# A minibinder along the edge of a cupin domain

The starting design is a 77-residue minibinder that lies against a cupin type-2 domain-containing protein from Actinomycetota.

Target sequence: MTASTECTVFKYTQKETGRRKAAHVLCRSDIVFAAVQVVRSGGETNLHSHGKLDGFWFVLRGAARFYTTDDEVLAELSAEEGILIPRGYPYWFESVGSEVLELLQVEASVTQYDTVRGFGEDRTDYTPRTTRDSDVMVLKDEA

Starting binder: GRIITIEELKEILKEKPDAVVFIRGYVRPDAIIILEELTDDVAIFRILNPNGSRYLVIVDLGDDQTIVEVSPDLSLQ

The two are predicted to dock like this:
């Protein structure tokens, strides 16, 4: 994937997916990936790290609790609060409370993405991925 | 299911180019791609990579959004 020479205008449009976790893709380039993750109870991730990207999460709606190894709490965040997760740092998170969690996710890769987030960024899984850890992407049908 | 090429997958999803870009991220060189189901509402593929990774891909063909779900295909290991 090569560097873009054009600006990309995007809009977050939430649509019900029926999934416990889904990423509504906003934009991507060769080194940036951005999405809004909509997370419900049972949609938490496994404990993992990314060896070749930094990322941050910013709460748009609801509340999240972020953990590291041994379920040590990193932060409890509500709307307008965020956390930067540096490369190599193990983490997972869950939605807390009854309101659906909406998190802005932004990743900045130290190397060019080769295709799509998930395979080119040197991911380490500390606990097994399960079917609930599926990559669910909501893509806009733009011509 | 029918074995297809990546070019056939692109034709099946020709109205969904972003979905094709996303799915290609799971396809390694020399992968076998199997079309399991194709209707107006859904396309289902399996991806069998030479390195042993296997994926079930479900594409929900919505009117204004496409949902692509890629799951590890643990049932075939």
């Amino acid at each position: 994937m090569t560097a873009s020479t054009e600006c990309t205008v995007f809009k977050y449009t939430q649509k019900e997916t029926g999934r416990r976790k889904a990423a509504h893709v906003l934009c991507r380039s060769d080194i940036v990936f951005a999405a809004v993750q909509v997370v419900r109870s049972g949609g938490e991730t496994n404990l993992h790290s990314h060896g070749k990207l930094d990322g941050f999460w910013f709460v748009l709606r609801g509340a999240a609790r972020f953990y590291t190894t041994d379920d040590e709490v990193l932060a409890e965040l509500s709307a307008e609060e965020g956390i930067l997760i540096p490369r190599g740092y193990p983490y997972w998170f869950e939605s807390v409370g009854s309101e659906v969690l909406e998190l802005l996710q932004v990743e900045a890769s130290v190397t060019q993405y080769d295709t799509v987030r998930g395979f080119g960024e040197d991911r380490t899984d500390y606990t097994p991925r399960t079917t609930r850890d599926s990559d669910v992407m909501v893509l806009k049908d733009e011509a | 299911g029918r074995i297809i090429t990546i070019e056939e997958l692109k034709e099946i999803l020709k109205e969904k180019p972003d979905a094709v870009v996303f799915i290609r991220g799971y396809v390694r060189p020399d992968a076998i791609i199997i079309l399991e189901e194709l209707t107006d509402d859904v396309a289902i593929f399996r991806i069998l990579n030479p390195n042993g990774s296997r994926y079930l891909v479900i594409v929900d063909l919505g009117d204004d959004q496409t949902i692509v779900e890629v799951s590890p295909d643990l049932s075939l290991q």

The binder's fourth strand runs antiparallel to a strand near the target's C-terminus, with binder T66, V68 and V70 making backbone hydrogen bonds to target L139, M137 and D135. From the second helix, binder F22 rests on target M137 and binder Y26 hydrogen-bonds to target D135. Salt bridges surround this core, joining binder K16, D18, D64 and E69 to target D141, R28, K15 and R19, respectively.

All structures and binding effects here are computed, and none has been measured. Each trial makes substitutions in the best binder so far, the current lead, which at first is the starting design.

## The paired strand and its neighbouring helix

Trial 1 sets D64A with E69L against the current lead, and the predicted advantage goes to the lead. The variant has no reliable placement on the target. Both substitutions remove a carboxylate, giving up the salt bridges to target K15 and R19, so lost charge pairing is a plausible cause, though we cannot tell which matters more.

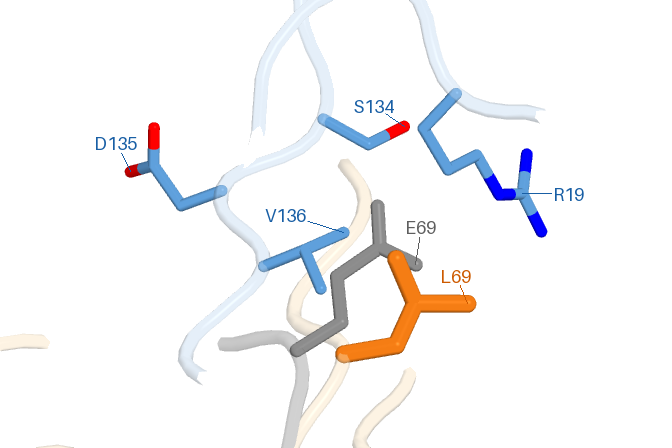
E69L near target R19 and V136, with the old side chain in gray, the new one in orange and target residues in blue. Here and below, any dashes link polar atoms that lie close in one sampled model; the description keeps to bonds found in a majority of the models.

In trial 2, the binder bearing G25R is predicted to engage the target less tightly than the lead. The glycine only grazes target F119, and with arginine the model finds no convincing pose. Perhaps this spot on the helix cannot accommodate a long, charged side chain.

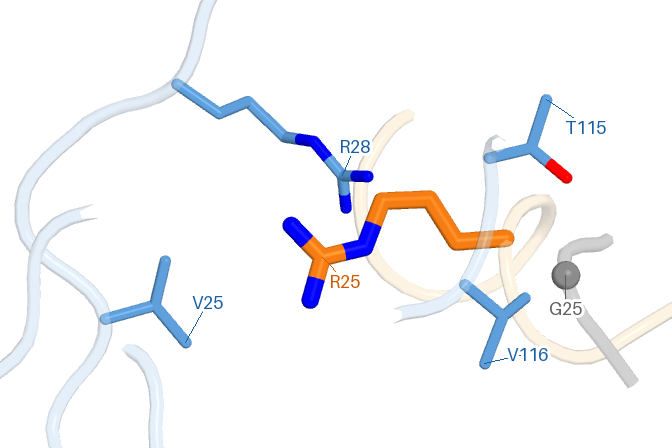
G25R with target V25, R28, T115 and V116.

Trial 3 combines V21E, R24G, S53E and Q65Y, and what they do is boost predicted binding greatly. Binder Y65 lays its ring against target K15, V138 and K140, where glutamine made only glancing contact, and binder E21 forms a salt bridge with target R28. Binder G24 brushes target G118 and F119, while binder E53, like the serine before it, has no stable partner. Nearby, binder G25 and Y26 gain hydrogen bonds to target R129. The credit cannot be divided, and all four substitutions enter the new lead.

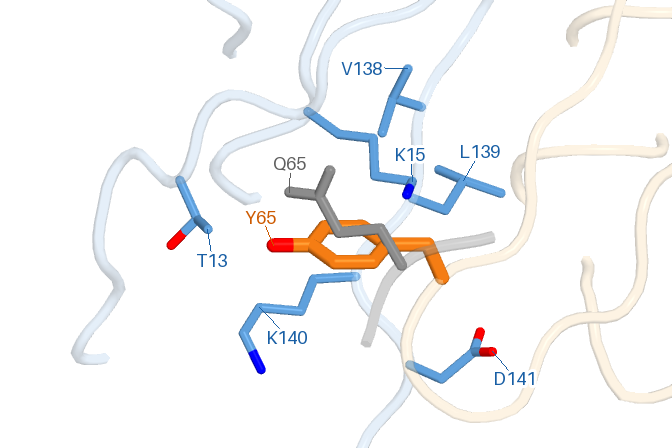
Q65Y among target K15, V138, L139 and K140.

## The aromatic side chains flanking the strand

With K10R and F22Y installed in trial 4, the binder is expected to be inferior to the lead. Binder R10 gains packing on target F119, but Y22 keeps only V136 and M137 of the phenylalanine's target contacts, losing D135. The added hydroxyl may fit poorly against the strand, although its effect cannot be separated from the arginine's.

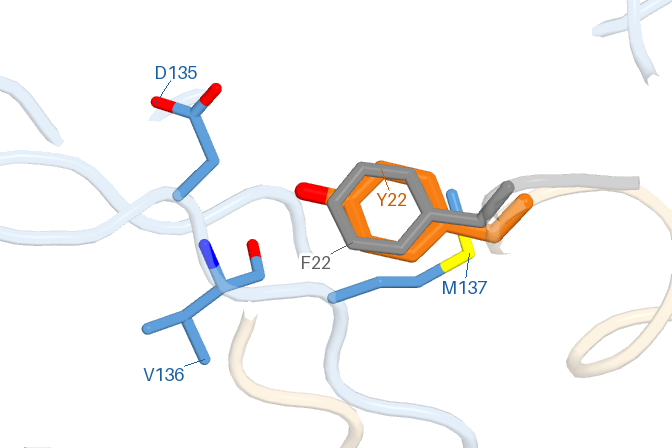
F22Y beside target D135, V136 and M137.

Trial 5, Y65H with T66S, gives a far worse predicted binder than the lead. The smaller histidine ring reaches target V138, L139 and K140 but leaves K15. Serine keeps the threonine's hydrogen bonds but, lacking its methyl group, stops packing on target L139. Binder D64 also loses a backbone hydrogen bond to target D141. This end of the strand appears to need side-chain packing as well as backbone pairing.

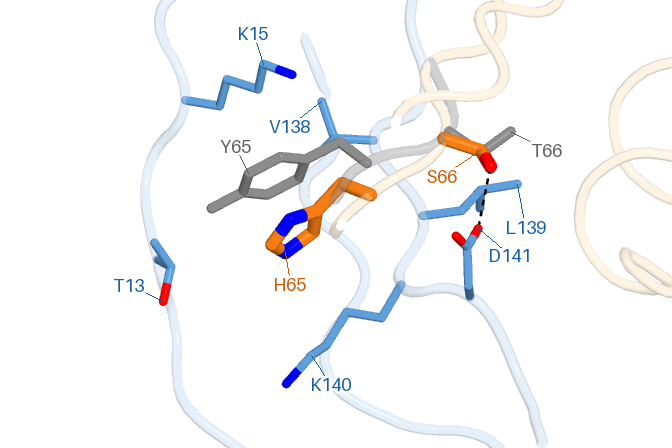
Y65H and T66S with target K15 and the stretch from V138 to D141.

In trial 6, the affinity of the F22E, Y65Q variant is estimated to be far below the lead's, and no dependable pose emerges. Two packing rings disappear together. The starting design docks with glutamine at 65, which casts some suspicion on F22E: it puts a charge beside hydrophobic target M137 and acidic target D135.

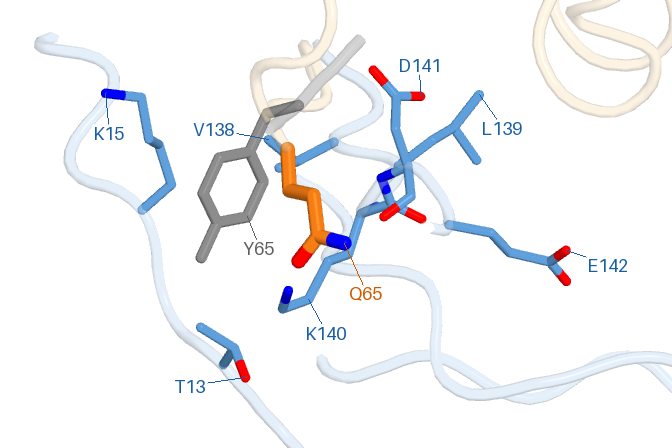
Y65Q, with the variant laid onto the earlier design's pose, near target K15, V138 and K140.

## The end of the second helix

Trial 7 tests G25R again, now against the current lead, and the predicted advantage lies with the lead. The arginine merely skims target F33, R117 to F119, and M137, while the hydrogen bonds from binder G25 and Y26 to target R129 vanish. Taken with trial 2, this suggests that glycine permits a close approach that arginine obstructs.

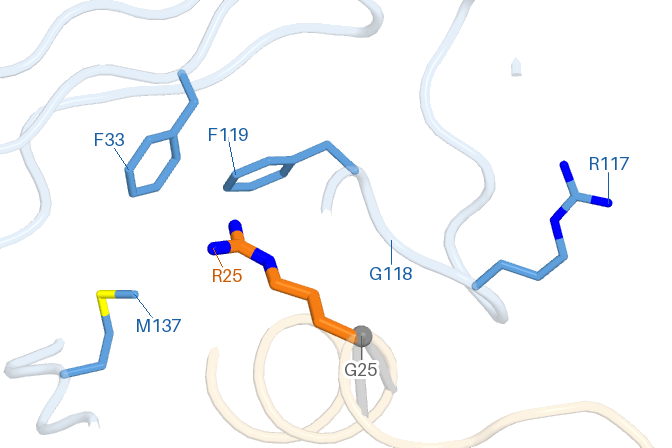
G25R, with the old binder laid onto the new pose, near target F33, R117, F119 and M137.

The binder bearing G24L and V27I, in trial 8, is modelled as engaging less tightly than the lead. Leucine makes only passing contact with target T115 and V116, and isoleucine loses the valine's packing on target F119. Binder I6 also leaves that ring, and binder Y26 leaves target R129. The added bulk probably shifts the helix against these target loops.

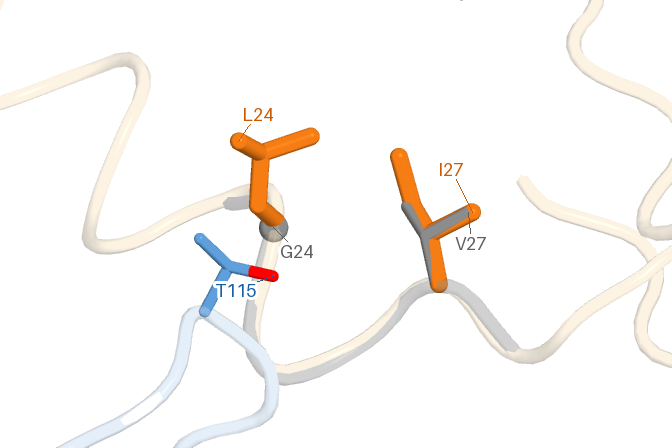
G24L and V27I, with the old binder laid onto the new pose, beside target T115.

What Y26E does in trial 9 is reduce predicted binding sharply. Tyrosine both packs on and hydrogen-bonds to target R129 and D135, whereas glutamate holds neither. Binder R28 also loses a salt bridge to target D125, and binder E69 lets go of target S134. An acid might seem a good match for arginine, but a neutral ring with a hydroxyl can serve both the basic and the acidic neighbour, which likely explains the difference.

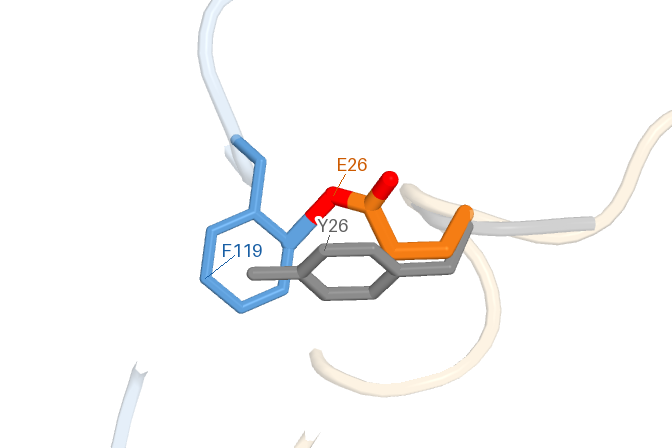
Y26E, with the old binder laid onto the new pose, shown with target F119.

## The patch around target M137, L139 and R28

With V68I installed in trial 10, the binder is predicted to be superior, and it becomes the lead. The backbone pairing with target M137 stays, and the extra carbon adds packing on target M137 and L139. Binder T66 also gains a backbone hydrogen bond to target D141. Isoleucine seems to fill a little hydrophobic space while keeping the β-branching that suits a strand.

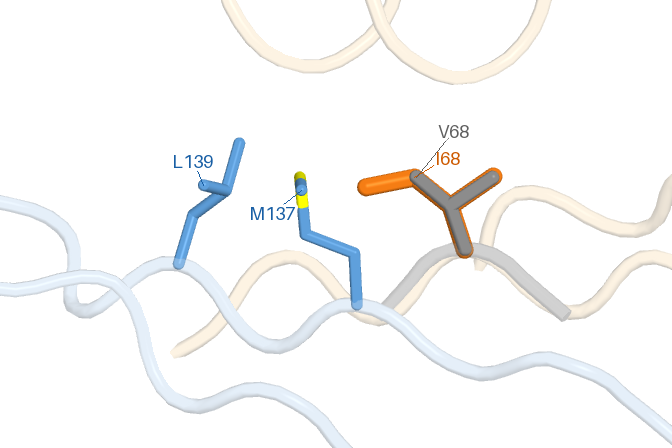
V68I beside target M137 and L139.

Trial 11 brings together E21D, G62Y, Y65G and I68V, and the variant is computed to be a much worse binder than the lead. Binder D21 makes a salt bridge with target R28, and binder Y62 finds no lasting contact. Glycine at 65 gives up the ring's packing on target K15, V138 and K140, while valine at 68 undoes the previous gain. The stripped strand is the likeliest cause.

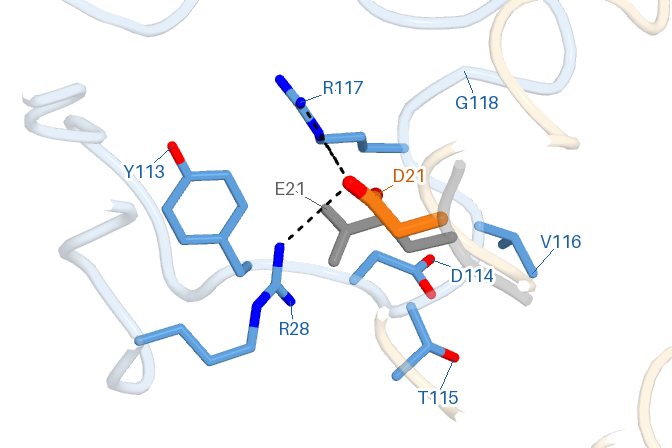
E21D with target R28 and the stretch from Y113 to G118.

Trial 12 takes E21D alone, and its affinity is estimated to be close to that of the lead, which keeps E21. The glutamate packs on target R28 and T115, while the shorter aspartate forms a salt bridge with R28 and both packs on and hydrogen-bonds to target Y113. Either acid seems acceptable, so the loss in trial 11 probably comes from the other substitutions.

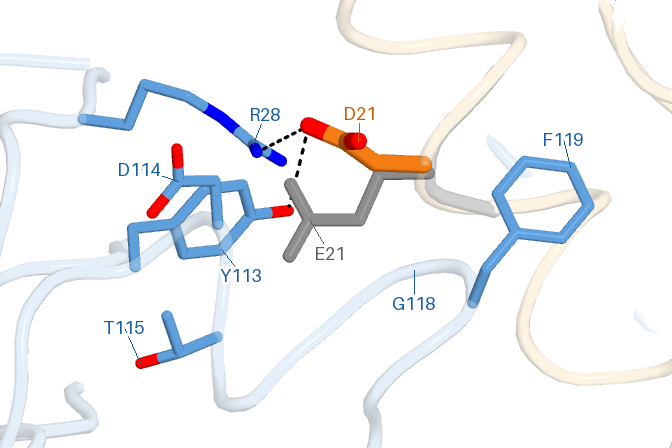
E21D near target R28, Y113 and T115.

Trial 13 sets D18E with D41K against the lead, and the predicted advantage goes to the variant, which becomes the new lead. Binder E18 trades the aspartate's salt bridge with target R28 for packing on that residue, and still rests on target L139. Binder P17 and V20 gain packing on target R28 and F119, respectively. Position 41 has no persistent contact either way. The helix may be better seated, but an indirect effect of the charge reversal remains possible.

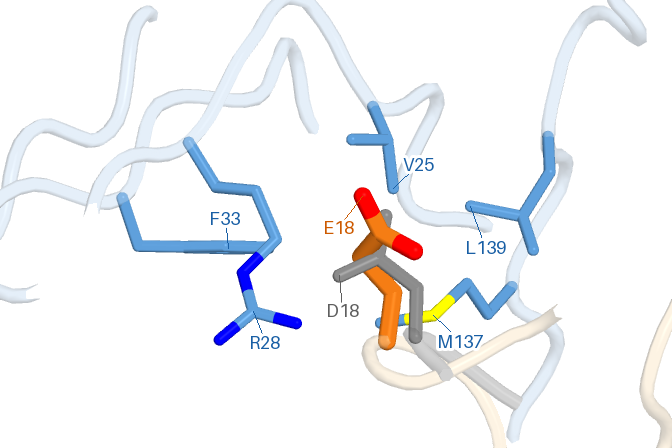
D18E among target V25, R28, M137 and L139.

## Along the fourth strand

In trial 14, the binder bearing L9E, Y65S, E69N and S71D is predicted to engage far less tightly than the lead, with no trustworthy pose. Binder position 9 becomes charged where leucine packed on target F119, 65 loses its ring, and 69 loses the charge that paired with target R19. Aspartate at 71 replaces a serine resting on target S134. Any of these could contribute.

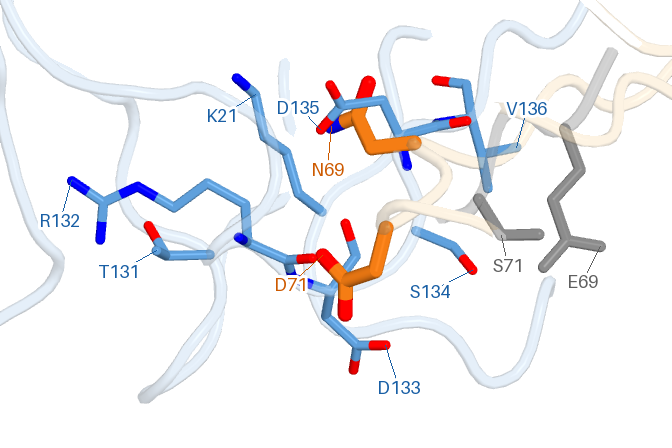
E69N and S71D, with the variant laid onto the earlier design's pose, near target S134, D135 and V136.

Trial 15 applies K10Q, Y65S, E69M and V70S, and what they do is cut predicted binding severely, leaving the placement uncertain. The ring at binder 65 and the acid at 69 again go together. Serine at 70 may also weaken the strand where it pairs with target D135, and glutamine replaces a lysine that packed on target F119.

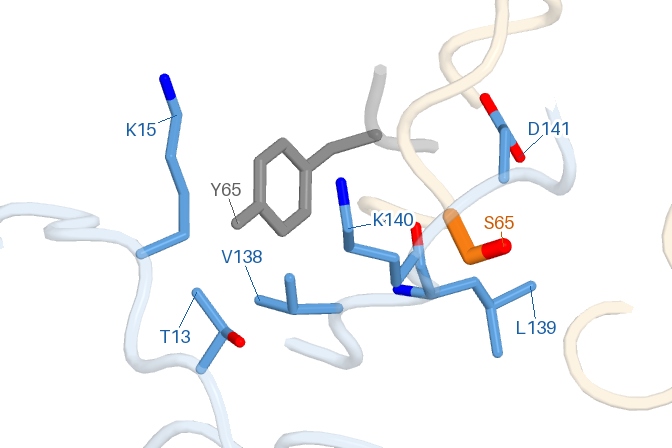
Y65S, with the variant laid onto the earlier design's pose, near target K15, V138 and K140.

With I68Y and E69D installed in trial 16, the binder is expected to be far inferior to the lead and cannot be placed with confidence. Tyrosine may be too large for the space isoleucine fills against target M137 and L139. Aspartate keeps the charge but may fall short of target R19 and S134.

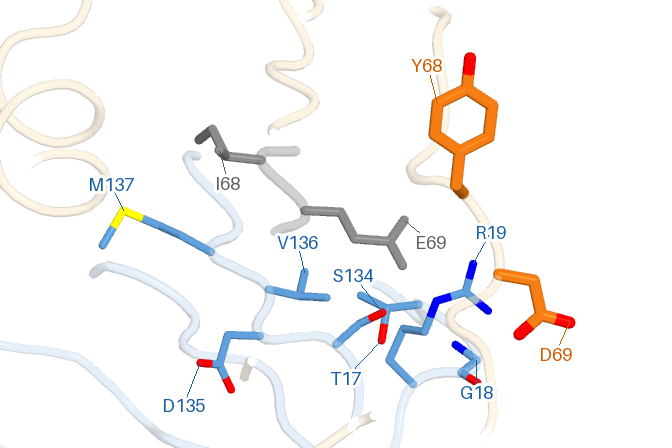
E69D and I68Y, with the variant laid onto the earlier design's pose, near target R19, S134 and M137.

Trial 17 combines P17R, Y65L, T66Y and S71L, giving a far worse predicted binder than the lead. Binder R17 brings a positive charge close to target R28. Binder L65 packs only on target L139, and Y66 keeps the backbone pairing but loses the threonine's packing on L139 and its hydrogen bond to target D141. Binder L71 still touches target S134, while I68 loses its packing. Repulsion and a poorer strand fit probably both contribute.

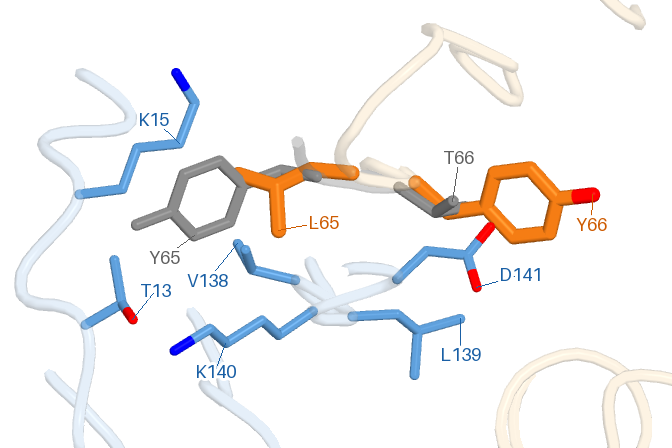
T66Y and Y65L with target K15 and the stretch from V138 to D141.

## The assembled interface

The best design overall is the lead from trial 13, carrying D18E, V21E, R24G, D41K, S53E, Q65Y and V68I. Its modelled interface is confident, and it is predicted to bind far better than the start.

Final binder: GRIITIEELKEILKEKPEAVEFIGGYVRPDAIIILEELTDKVAIFRILNPNGERYLVIVDLGDDYTIIEVSPDLSLQ

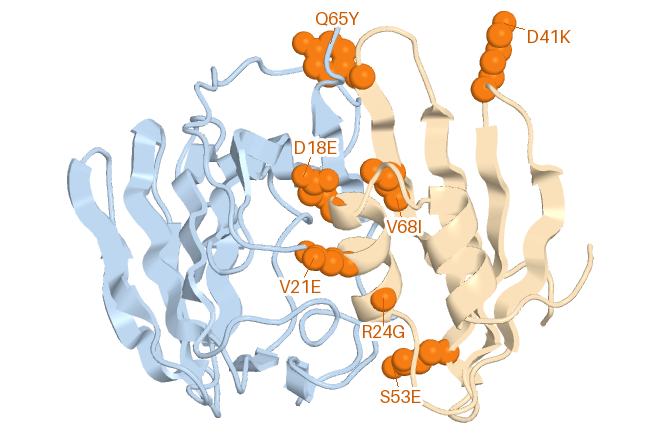
The whole final complex, with the target in pale blue, the binder in pale orange and side chains that differ from the start as orange spheres.

## What this target wants from a binder

The predictions favor a binder strand paired with target D135 to D141 and supported by well-fitted side chains. On the binder, that means tyrosine at 65 across target K15, V138 and K140, threonine at 66, isoleucine at 68 against target M137 and L139, and glutamate at 69 reaching target R19. Of these, only the isoleucine is tested alone.

Beside the strand, they favor phenylalanine at binder 22 and tyrosine at 26, the latter spanning target R129 and D135. Glycines at binder 24 and 25 appear to let the target loops come close, while binder I6, L9, V20 and V27 surround target F119. Near target R28, the favored design has glutamate at binder 18, and either acid serves at 21.

The predictions argue against bulk at the end of the second helix, charges in place of the packing rings, a positive residue beside target R28, and shrinking or neutralizing the strand's contact side chains.